Reshaping a minibinder against LC3C

The surface this binder covers on microtubule associated protein 1 light chain 3 gamma (LC3C) spans a stretch of beta strand, the helices on either side and several nearby loops. It is largely hydrophobic in the middle, with lysines, arginine and glutamates around the rim.

Target sequence: MQTLHSSQSARPFKLRKSFATRLEEVAGIRAKFPTKVPVIVERYQKEKYLPLLDKTKFLVPQELTMTQFITIIRSRMALNATQAFYLLVNNKSLASMTLTLAEVYRDYKDEDGFVYMTYASQEMFGCFVPPPQGNVMECLLRT

Starting binder sequence: QNKKELLKILMKAADQWELWQELMERLKKAEKGEISEEERKRVEKRLKKVEKEMRAAEKALKSQ

The predicted pose of the binder on its target:
Amino acid sequence: MQTLHSSQSARPFKLRKSFATRLEEVAGIRAKFPTKVPVIVERYQKEKYLPLLDKTKFLVPQELTMTQFITIIRSRMALNATQAFYLLVNNKSLASMTLTLAEVYRDYKDEDGFVYMTYASQEMFGCFVPPPQGNVMECLLRT
Amino acid sequence: QNKKELLKILMKAADQWELWQELMERLKKAEKGEISEEERKRVEKRLKKVEKEMRAAEKALKSQ
Repeated sequence: MQTLHSSQSARPFKLRKSFATRLEEVAGIRAKFPTKVPVIVERYQKEKYLPLLDKTKFLVPQELTMTQFITIIRSRMALNATQAFYLLVNNKSLASMTLTLAEVYRDYKDEDGFVYMTYASQEMFGCFVPPPQGNVMECLLRT
Repeated sequence: QNKKELLKILMKAADQWELWQELMERLKKAEKGEISEEERKRVEKRLKKVEKEMRAAEKALKSQ
């Protein structure tokens, strides 16, 4: 079993930082950069194939679409076009990958103000589960 | 396409946010009297520079 200790702990971000701390971090950055969305991107804890990202916290322009964001994250991981990549936002599939981060922030932000995303190489409900009413499974690999 | 440029901008913004947060934590220490006035001024100057760079990166992203 190989563990990477560089940028992510074994514990989820919410367990590493108190609610008060998380709220304060979001309030601070949003006051200064109101057109950017604070995002937490974490690997599904049972994921076997996709690499860890070297960063967990991202400050994303609100005009970026989820399609663009996922493409950027895949590029950081050096994934080829055939490698599956599924993303949940706030533990839910998005209604459409054409949503902007502004729309995702409005509708999916956590009570602490972060938008939480979890990625995996397969559906978190099973490999054969049809996509929910979002298009997250269609982000790059369902075509 | 500008995917490569968007990646650079996004990753730089993440690094800049981390630096920004570290500087803000040092300013919190200044509120408690834990750093010198000279260090406080230096931190504020670095904060202004980092924030300017973060706004410039955002502007560059929007122009693509």

Every structure and binding outcome here is computed, not measured in an experiment. The binder is a 64-residue miniprotein that meets the target with two helices. Each mutant is built from, and compared with, the best design so far, called the incumbent.

The first mutant has arginine in place of Trp17, in the binder's first helix, and the result is a large predicted loss. The tryptophan lies against target Ile29, Pro38, Lys57, Phe58, Leu59 and Phe114, whereas the mutant cannot be placed reliably on the target. A flexible, charged side chain is probably a poor substitute for a broad ring in such nonpolar surroundings. Trp17 stays.

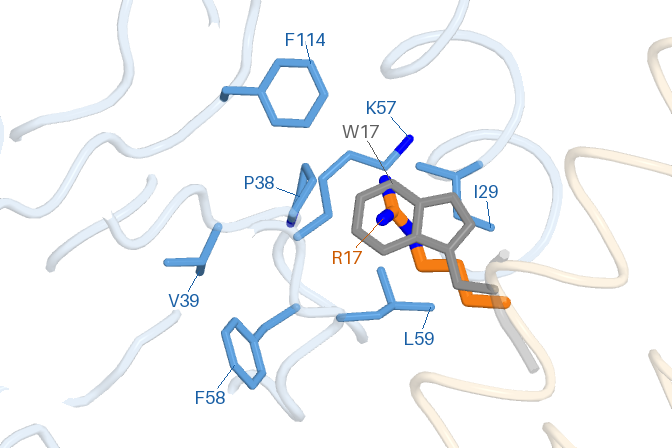
Arginine (orange) in place of Trp17 (gray), with the mutant laid onto the incumbent's pose among target residues (blue) that include Ile29, Phe58 and Leu59. In every panel, a dashed line is a polar contact in that particular model; only those that persist from model to model count as bonds in the text.

Asparagine in place of Leu61, near the end of the second helix, is predicted to be neutral. The leucine rests on target Pro61, while the asparagine forms a hydrogen bond with target Glu63 in the same loop. One peripheral contact seems to be worth about as much as the other, and the incumbent is kept.

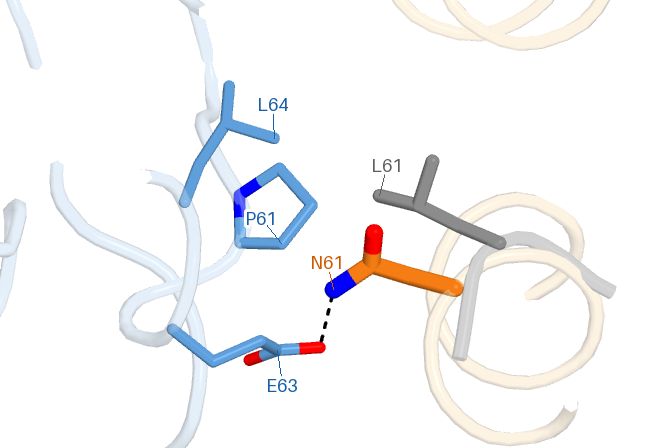
Asparagine in place of Leu61, beside target Pro61, Glu63 and Leu64.

With lysine in place of Glu18 in the first helix and tyrosine in place of Glu51 in the second, predicted binding is much weaker. In the incumbent, these glutamates form salt bridges with target Lys55 and Lys32, respectively. The mutant has no dependable bound model. Removing two acids that face lysines, and turning one positive, plausibly spoils the charge match, though neither replacement can be blamed alone. Both are dropped.

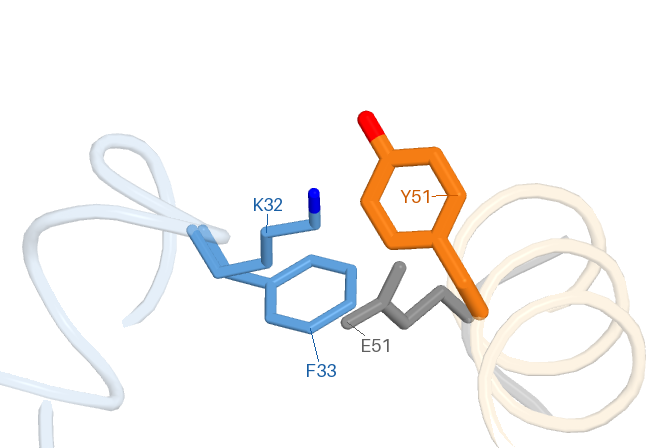
Tyrosine in place of Glu51, laid onto the incumbent's pose near target Lys32 and Phe33.

Serine in place of Asp15, in the first helix, leaves predicted binding about the same. The aspartate's salt bridge with target Lys55 gives way to a glancing contact, which suggests that this pair contributes little. That is common for surface charges, which water can solvate when they lack a partner. The incumbent stands.

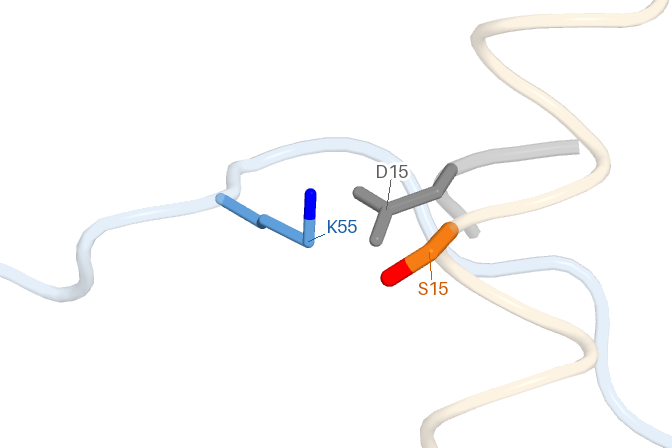
Serine in place of Asp15, next to target Lys55.

Glutamate in place of the same Asp15 is also predicted to be neutral. The charge is preserved, but the longer side chain only grazes target Lys55. Two different residues have now given up this bridge at no evident cost. Neither offers an advantage, so Asp15 remains.

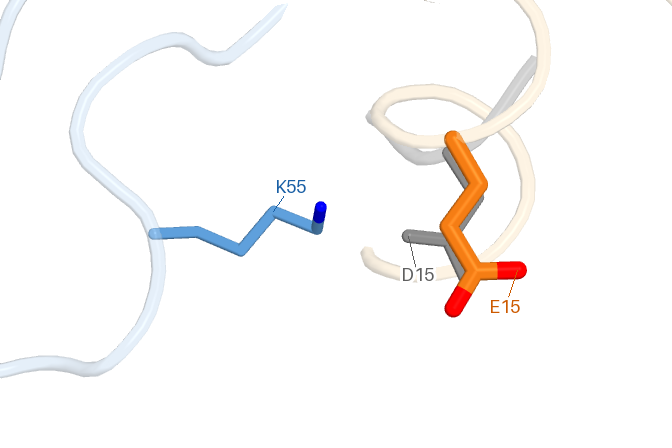
Glutamate in place of Asp15, next to target Lys55.

Lysine in place of Glu51 together with tyrosine in place of Arg55, both in the second helix, is predicted to weaken binding. Both original residues lean on target Phe33. Glu51 also pairs with the charge of target Lys32, and Arg55 hydrogen bonds to that lysine's backbone, despite their like charges. The mutant's placement is too uncertain to read new contacts from. Setting a lysine opposite a lysine may be costly, but its effect cannot be separated from that of the tyrosine. Neither is kept.

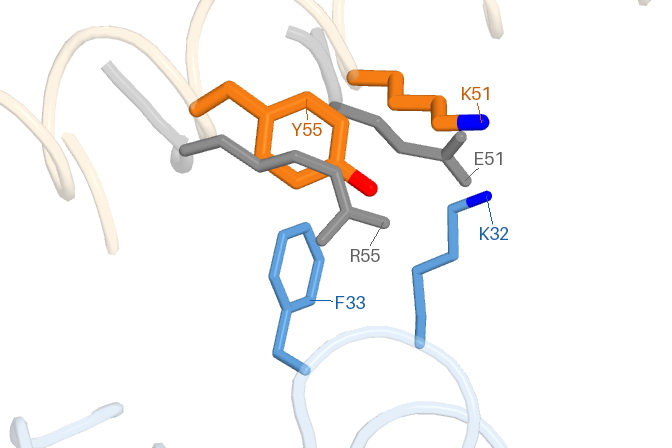
Lysine in place of Glu51 and tyrosine in place of Arg55, with target Lys32 and Phe33.

Glutamine in place of Ala13, in the first helix, brings a predicted gain. The alanine hardly reaches target Lys36 and Leu59. Glutamine lies against both, hydrogen bonding to Lys36 and to the backbone of Leu59, so the likely benefit is a side chain long enough to find polar partners on the strands. Elsewhere, binder Glu18 switches its salt bridge from target Lys55 to Lys57, and binder Leu10 loses touch with target Val60 and Phe69. This mutant becomes the incumbent.

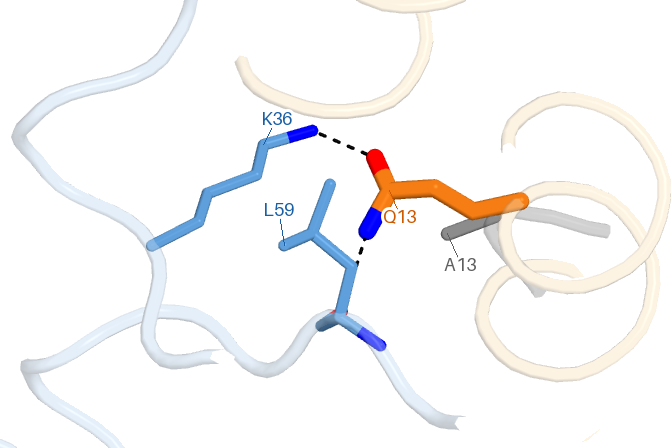
Glutamine in place of Ala13, with target Lys36 and Leu59.

Aspartate in place of Gln21, further along the first helix, is predicted to be deleterious. The neutral glutamine sits against target Glu25. Aspartate brings a negative charge close to that acid, while forming a salt bridge with target Lys57. Binder Glu18 meanwhile leaves Lys57 and returns to target Lys55. In this setting, the new bridge may merely displace an existing one while adding repulsion. The incumbent keeps Gln21.

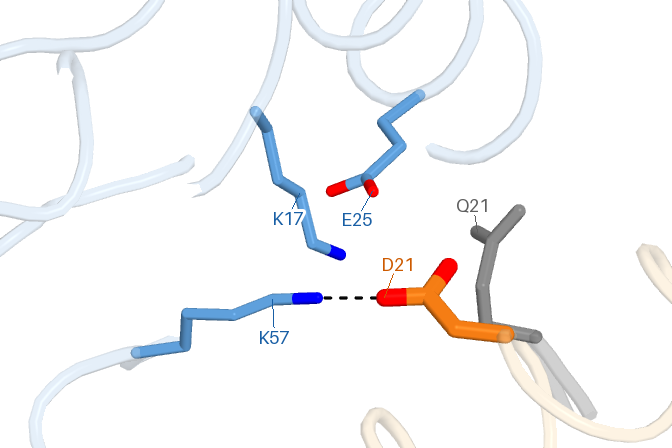
Aspartate in place of Gln21, among target Lys17, Glu25 and Lys57.

The next mutant combines phenylalanine in place of Trp17 with aspartate in place of Gln21, and predicted binding is stronger. The smaller ring keeps contact with target Ile29, Lys57, Phe58 and Leu59 but no longer reaches Pro38 or Phe114. Asp21, still near target Glu25, now lies against Lys57 as well as pairing with its charge. The whole binder shifts: its Leu10 gains target Pro61 and Leu64, and its Met11 gains target Ser75, while its Lys3, Leu6 and Leu7 lose target Thr71, Ile72 and Arg76, respectively.

Since the aspartate alone is a predicted loss, phenylalanine makes the difference in this pair, perhaps by letting the helix settle differently. Whether it would help without Asp21 is untested. Both replacements join Gln13 in the new incumbent.

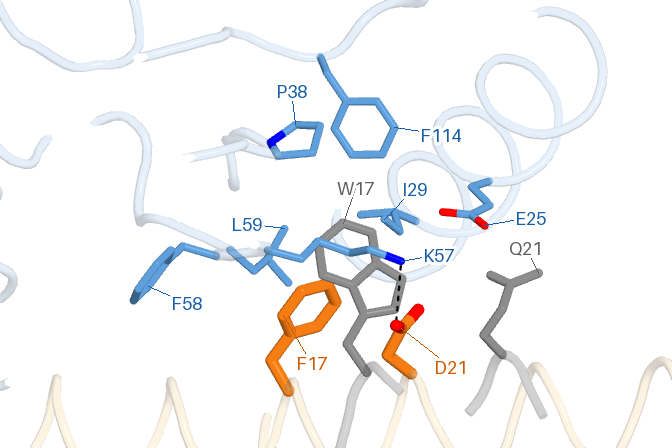
Phenylalanine in place of Trp17 and aspartate in place of Gln21, with target residues including Glu25, Ile29, Lys57 and Phe58.

Serine in place of Leu6 and glutamine in place of Trp20, both in the first helix, together give a large predicted loss. Leu6 only brushes target Gln68, whereas Trp20 spreads over target Ile29, Lys32 and Phe33. No convincing bound arrangement emerges for the mutant. The missing tryptophan is the more obvious suspect, but serine also favors helices less than leucine does, and the two effects are not separated. The incumbent is unchanged.

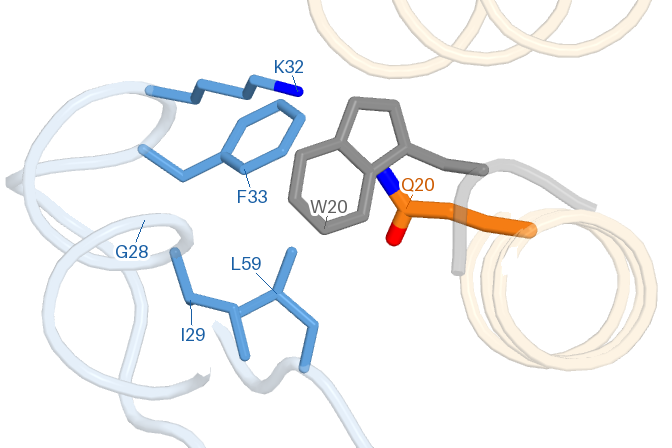
Glutamine in place of Trp20, near target Gly28, Ile29, Lys32, Phe33 and Leu59.

Leucine in place of Asp21 is predicted to weaken binding. It removes the closeness of two acids and nestles against target Glu25, Ile29 and Lys57, but it gives up the salt bridge with Lys57. Binder Met11 also loses target Ser75. With Phe17 present, the bridge appears to be worth more than extra nonpolar contact, even though aspartate fares worse than glutamine alongside Trp17. Asp21 is retained.

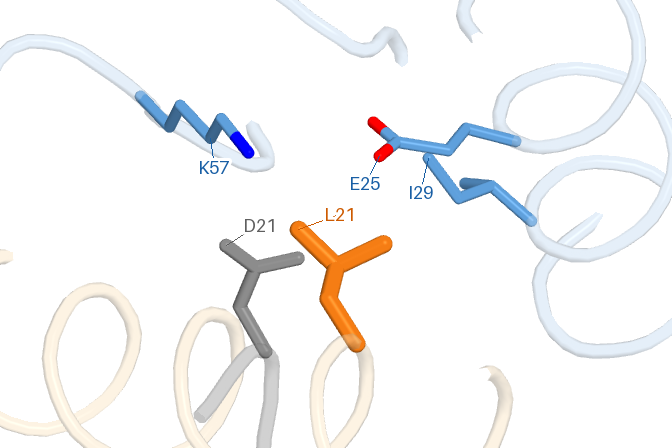
Leucine in place of Asp21, with target Glu25, Ile29 and Lys57.

With arginine in place of Ala14 and phenylalanine in place of the binder's Glu25, both in the first helix, predicted binding is weaker. The alanine has only faint contact with target Lys55 and Arg76. Arginine reaches both, along with Phe58, but puts its positive charge beside Arg76. Binder Glu25 has a salt bridge with target Lys17 and lies near the target's own Glu25, while the phenylalanine finds no lasting partner. Binder Met11 and Glu18 also lose their links to target Ser75 and Lys55, respectively. Repulsion, lost bridges or both could be responsible, and the pair is discarded.

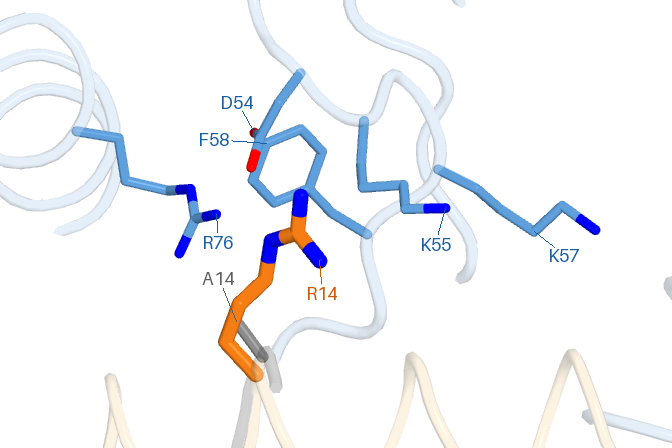
Arginine in place of Ala14, among target Asp54, Lys55, Lys57, Phe58 and Arg76.

Glutamine in place of Phe17 is predicted to be strongly deleterious. The ring's contacts with target Ile29, Lys57, Phe58 and Leu59 give way to a complex that cannot be modelled with confidence. Taken with the earlier arginine, this suggests that the site needs a bulky nonpolar group and that even an uncharged polar one suits it poorly. Phe17 stays.

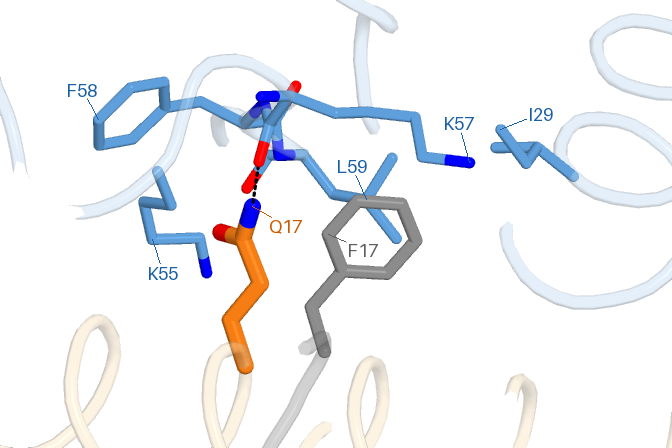
Glutamine in place of Phe17, laid onto the incumbent's pose near target Ile29, Lys55, Lys57, Phe58 and Leu59.

Glutamate in place of Asp15, now tried on the current incumbent, makes no appreciable difference to predicted binding. Here the aspartate bridges to target Lys55 and Arg76, and the glutamate holds neither. Binder Glu18 moves from Lys55 to Arg76, which may compensate, while binder Glu58 and Leu61 stop resting on target Lys36 and Pro61. Position 15 again looks tolerant, and Asp15 is kept.

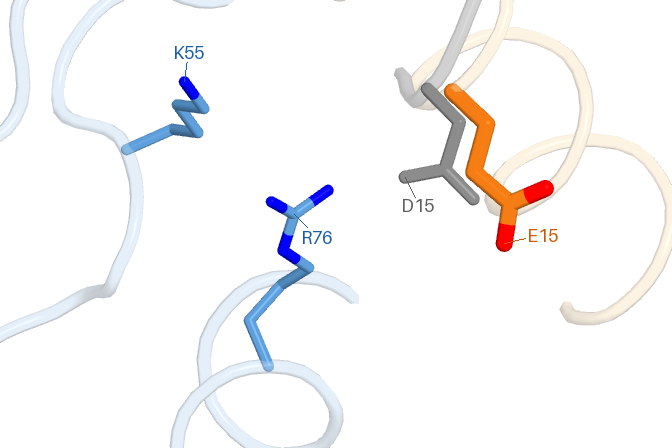
Glutamate in place of Asp15, with target Lys55 and Arg76.

Glutamine in place of Ala14 is predicted to strengthen binding. Where alanine scarcely meets the target, glutamine hydrogen bonds to the backbone of target Lys57 and Leu59 and lies against Phe58. Its amide can both donate and accept hydrogen bonds, which probably suits the exposed edge of a strand, and it brings no charge near target Arg76. Binder Glu18 moves its bridge from target Lys55 to Arg76, and binder Glu22 takes up Lys55. Gln14 is carried forward into a new incumbent.

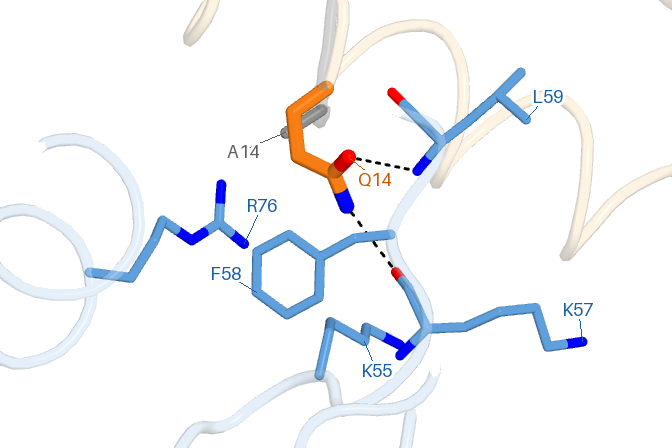
Glutamine in place of Ala14, with target Lys55, Lys57, Phe58, Leu59 and Arg76.

Lysine in place of the binder's Glu25 is predicted to be neutral. The glutamate is attracted to target Lys17 but close to target Glu25; the lysine sheds both relationships and comes near the like charge of target Lys57. Binder Lys28 switches from target Glu25 to Glu24, and binder Glu22 loses target Lys55. These contacts do not fully explain the even outcome, though attractions and repulsions may roughly cancel on this mixed patch. The replacement is not adopted.

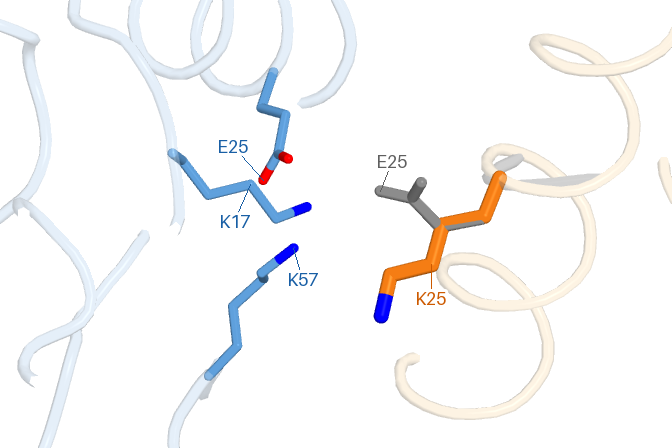
Lysine in place of binder Glu25, near target Lys17, Glu25 and Lys57.

The best design overall carries glutamine in place of both Ala13 and Ala14, phenylalanine in place of Trp17 and aspartate in place of Gln21. Its predicted binding is much stronger than that of the starting design, and its interface is modelled with confidence.

Final binder sequence: QNKKELLKILMKQQDQFELWDELMERLKKAEKGEISEEERKRVEKRLKKVEKEMRAAEKALKSQ

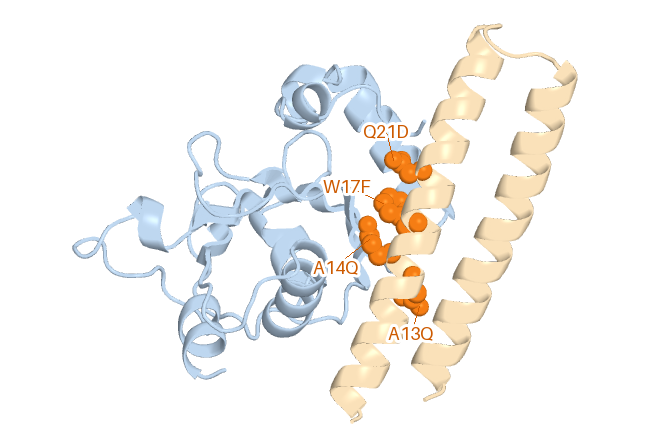
The whole final complex, with the target in pale blue, the binder in pale orange and the side chains that differ from the start as orange spheres.

For this target, the predictions favor a first helix with a hydrophobic face. An aromatic ring at binder position 17 covers target Ile29, Phe58 and Leu59, with phenylalanine preferred to tryptophan when Asp21 is present. Binder Trp20 extends that face to target Phe33, and binder Leu7, Leu10 and Met11, though never varied, gather around target Ile72. Glutamine is favored over alanine at positions 13 and 14, apparently because it can reach the strand backbone, although only Gln14 remains among the main contacts of the final model.

Around this core, the predictions favor acids facing target lysines: binder Asp21 opposite Lys57, provided Phe17 accompanies it, and, less certainly, binder Glu51 opposite Lys32. Binder positions 15 and 61 tolerate the polar replacements tried, and position 25 tolerates lysine. The clearest thing to avoid is a polar or charged residue at position 17. The paired replacements also argue, more tentatively, against removing Trp20 or adding positive charge opposite target Lys32, Lys55 or Arg76.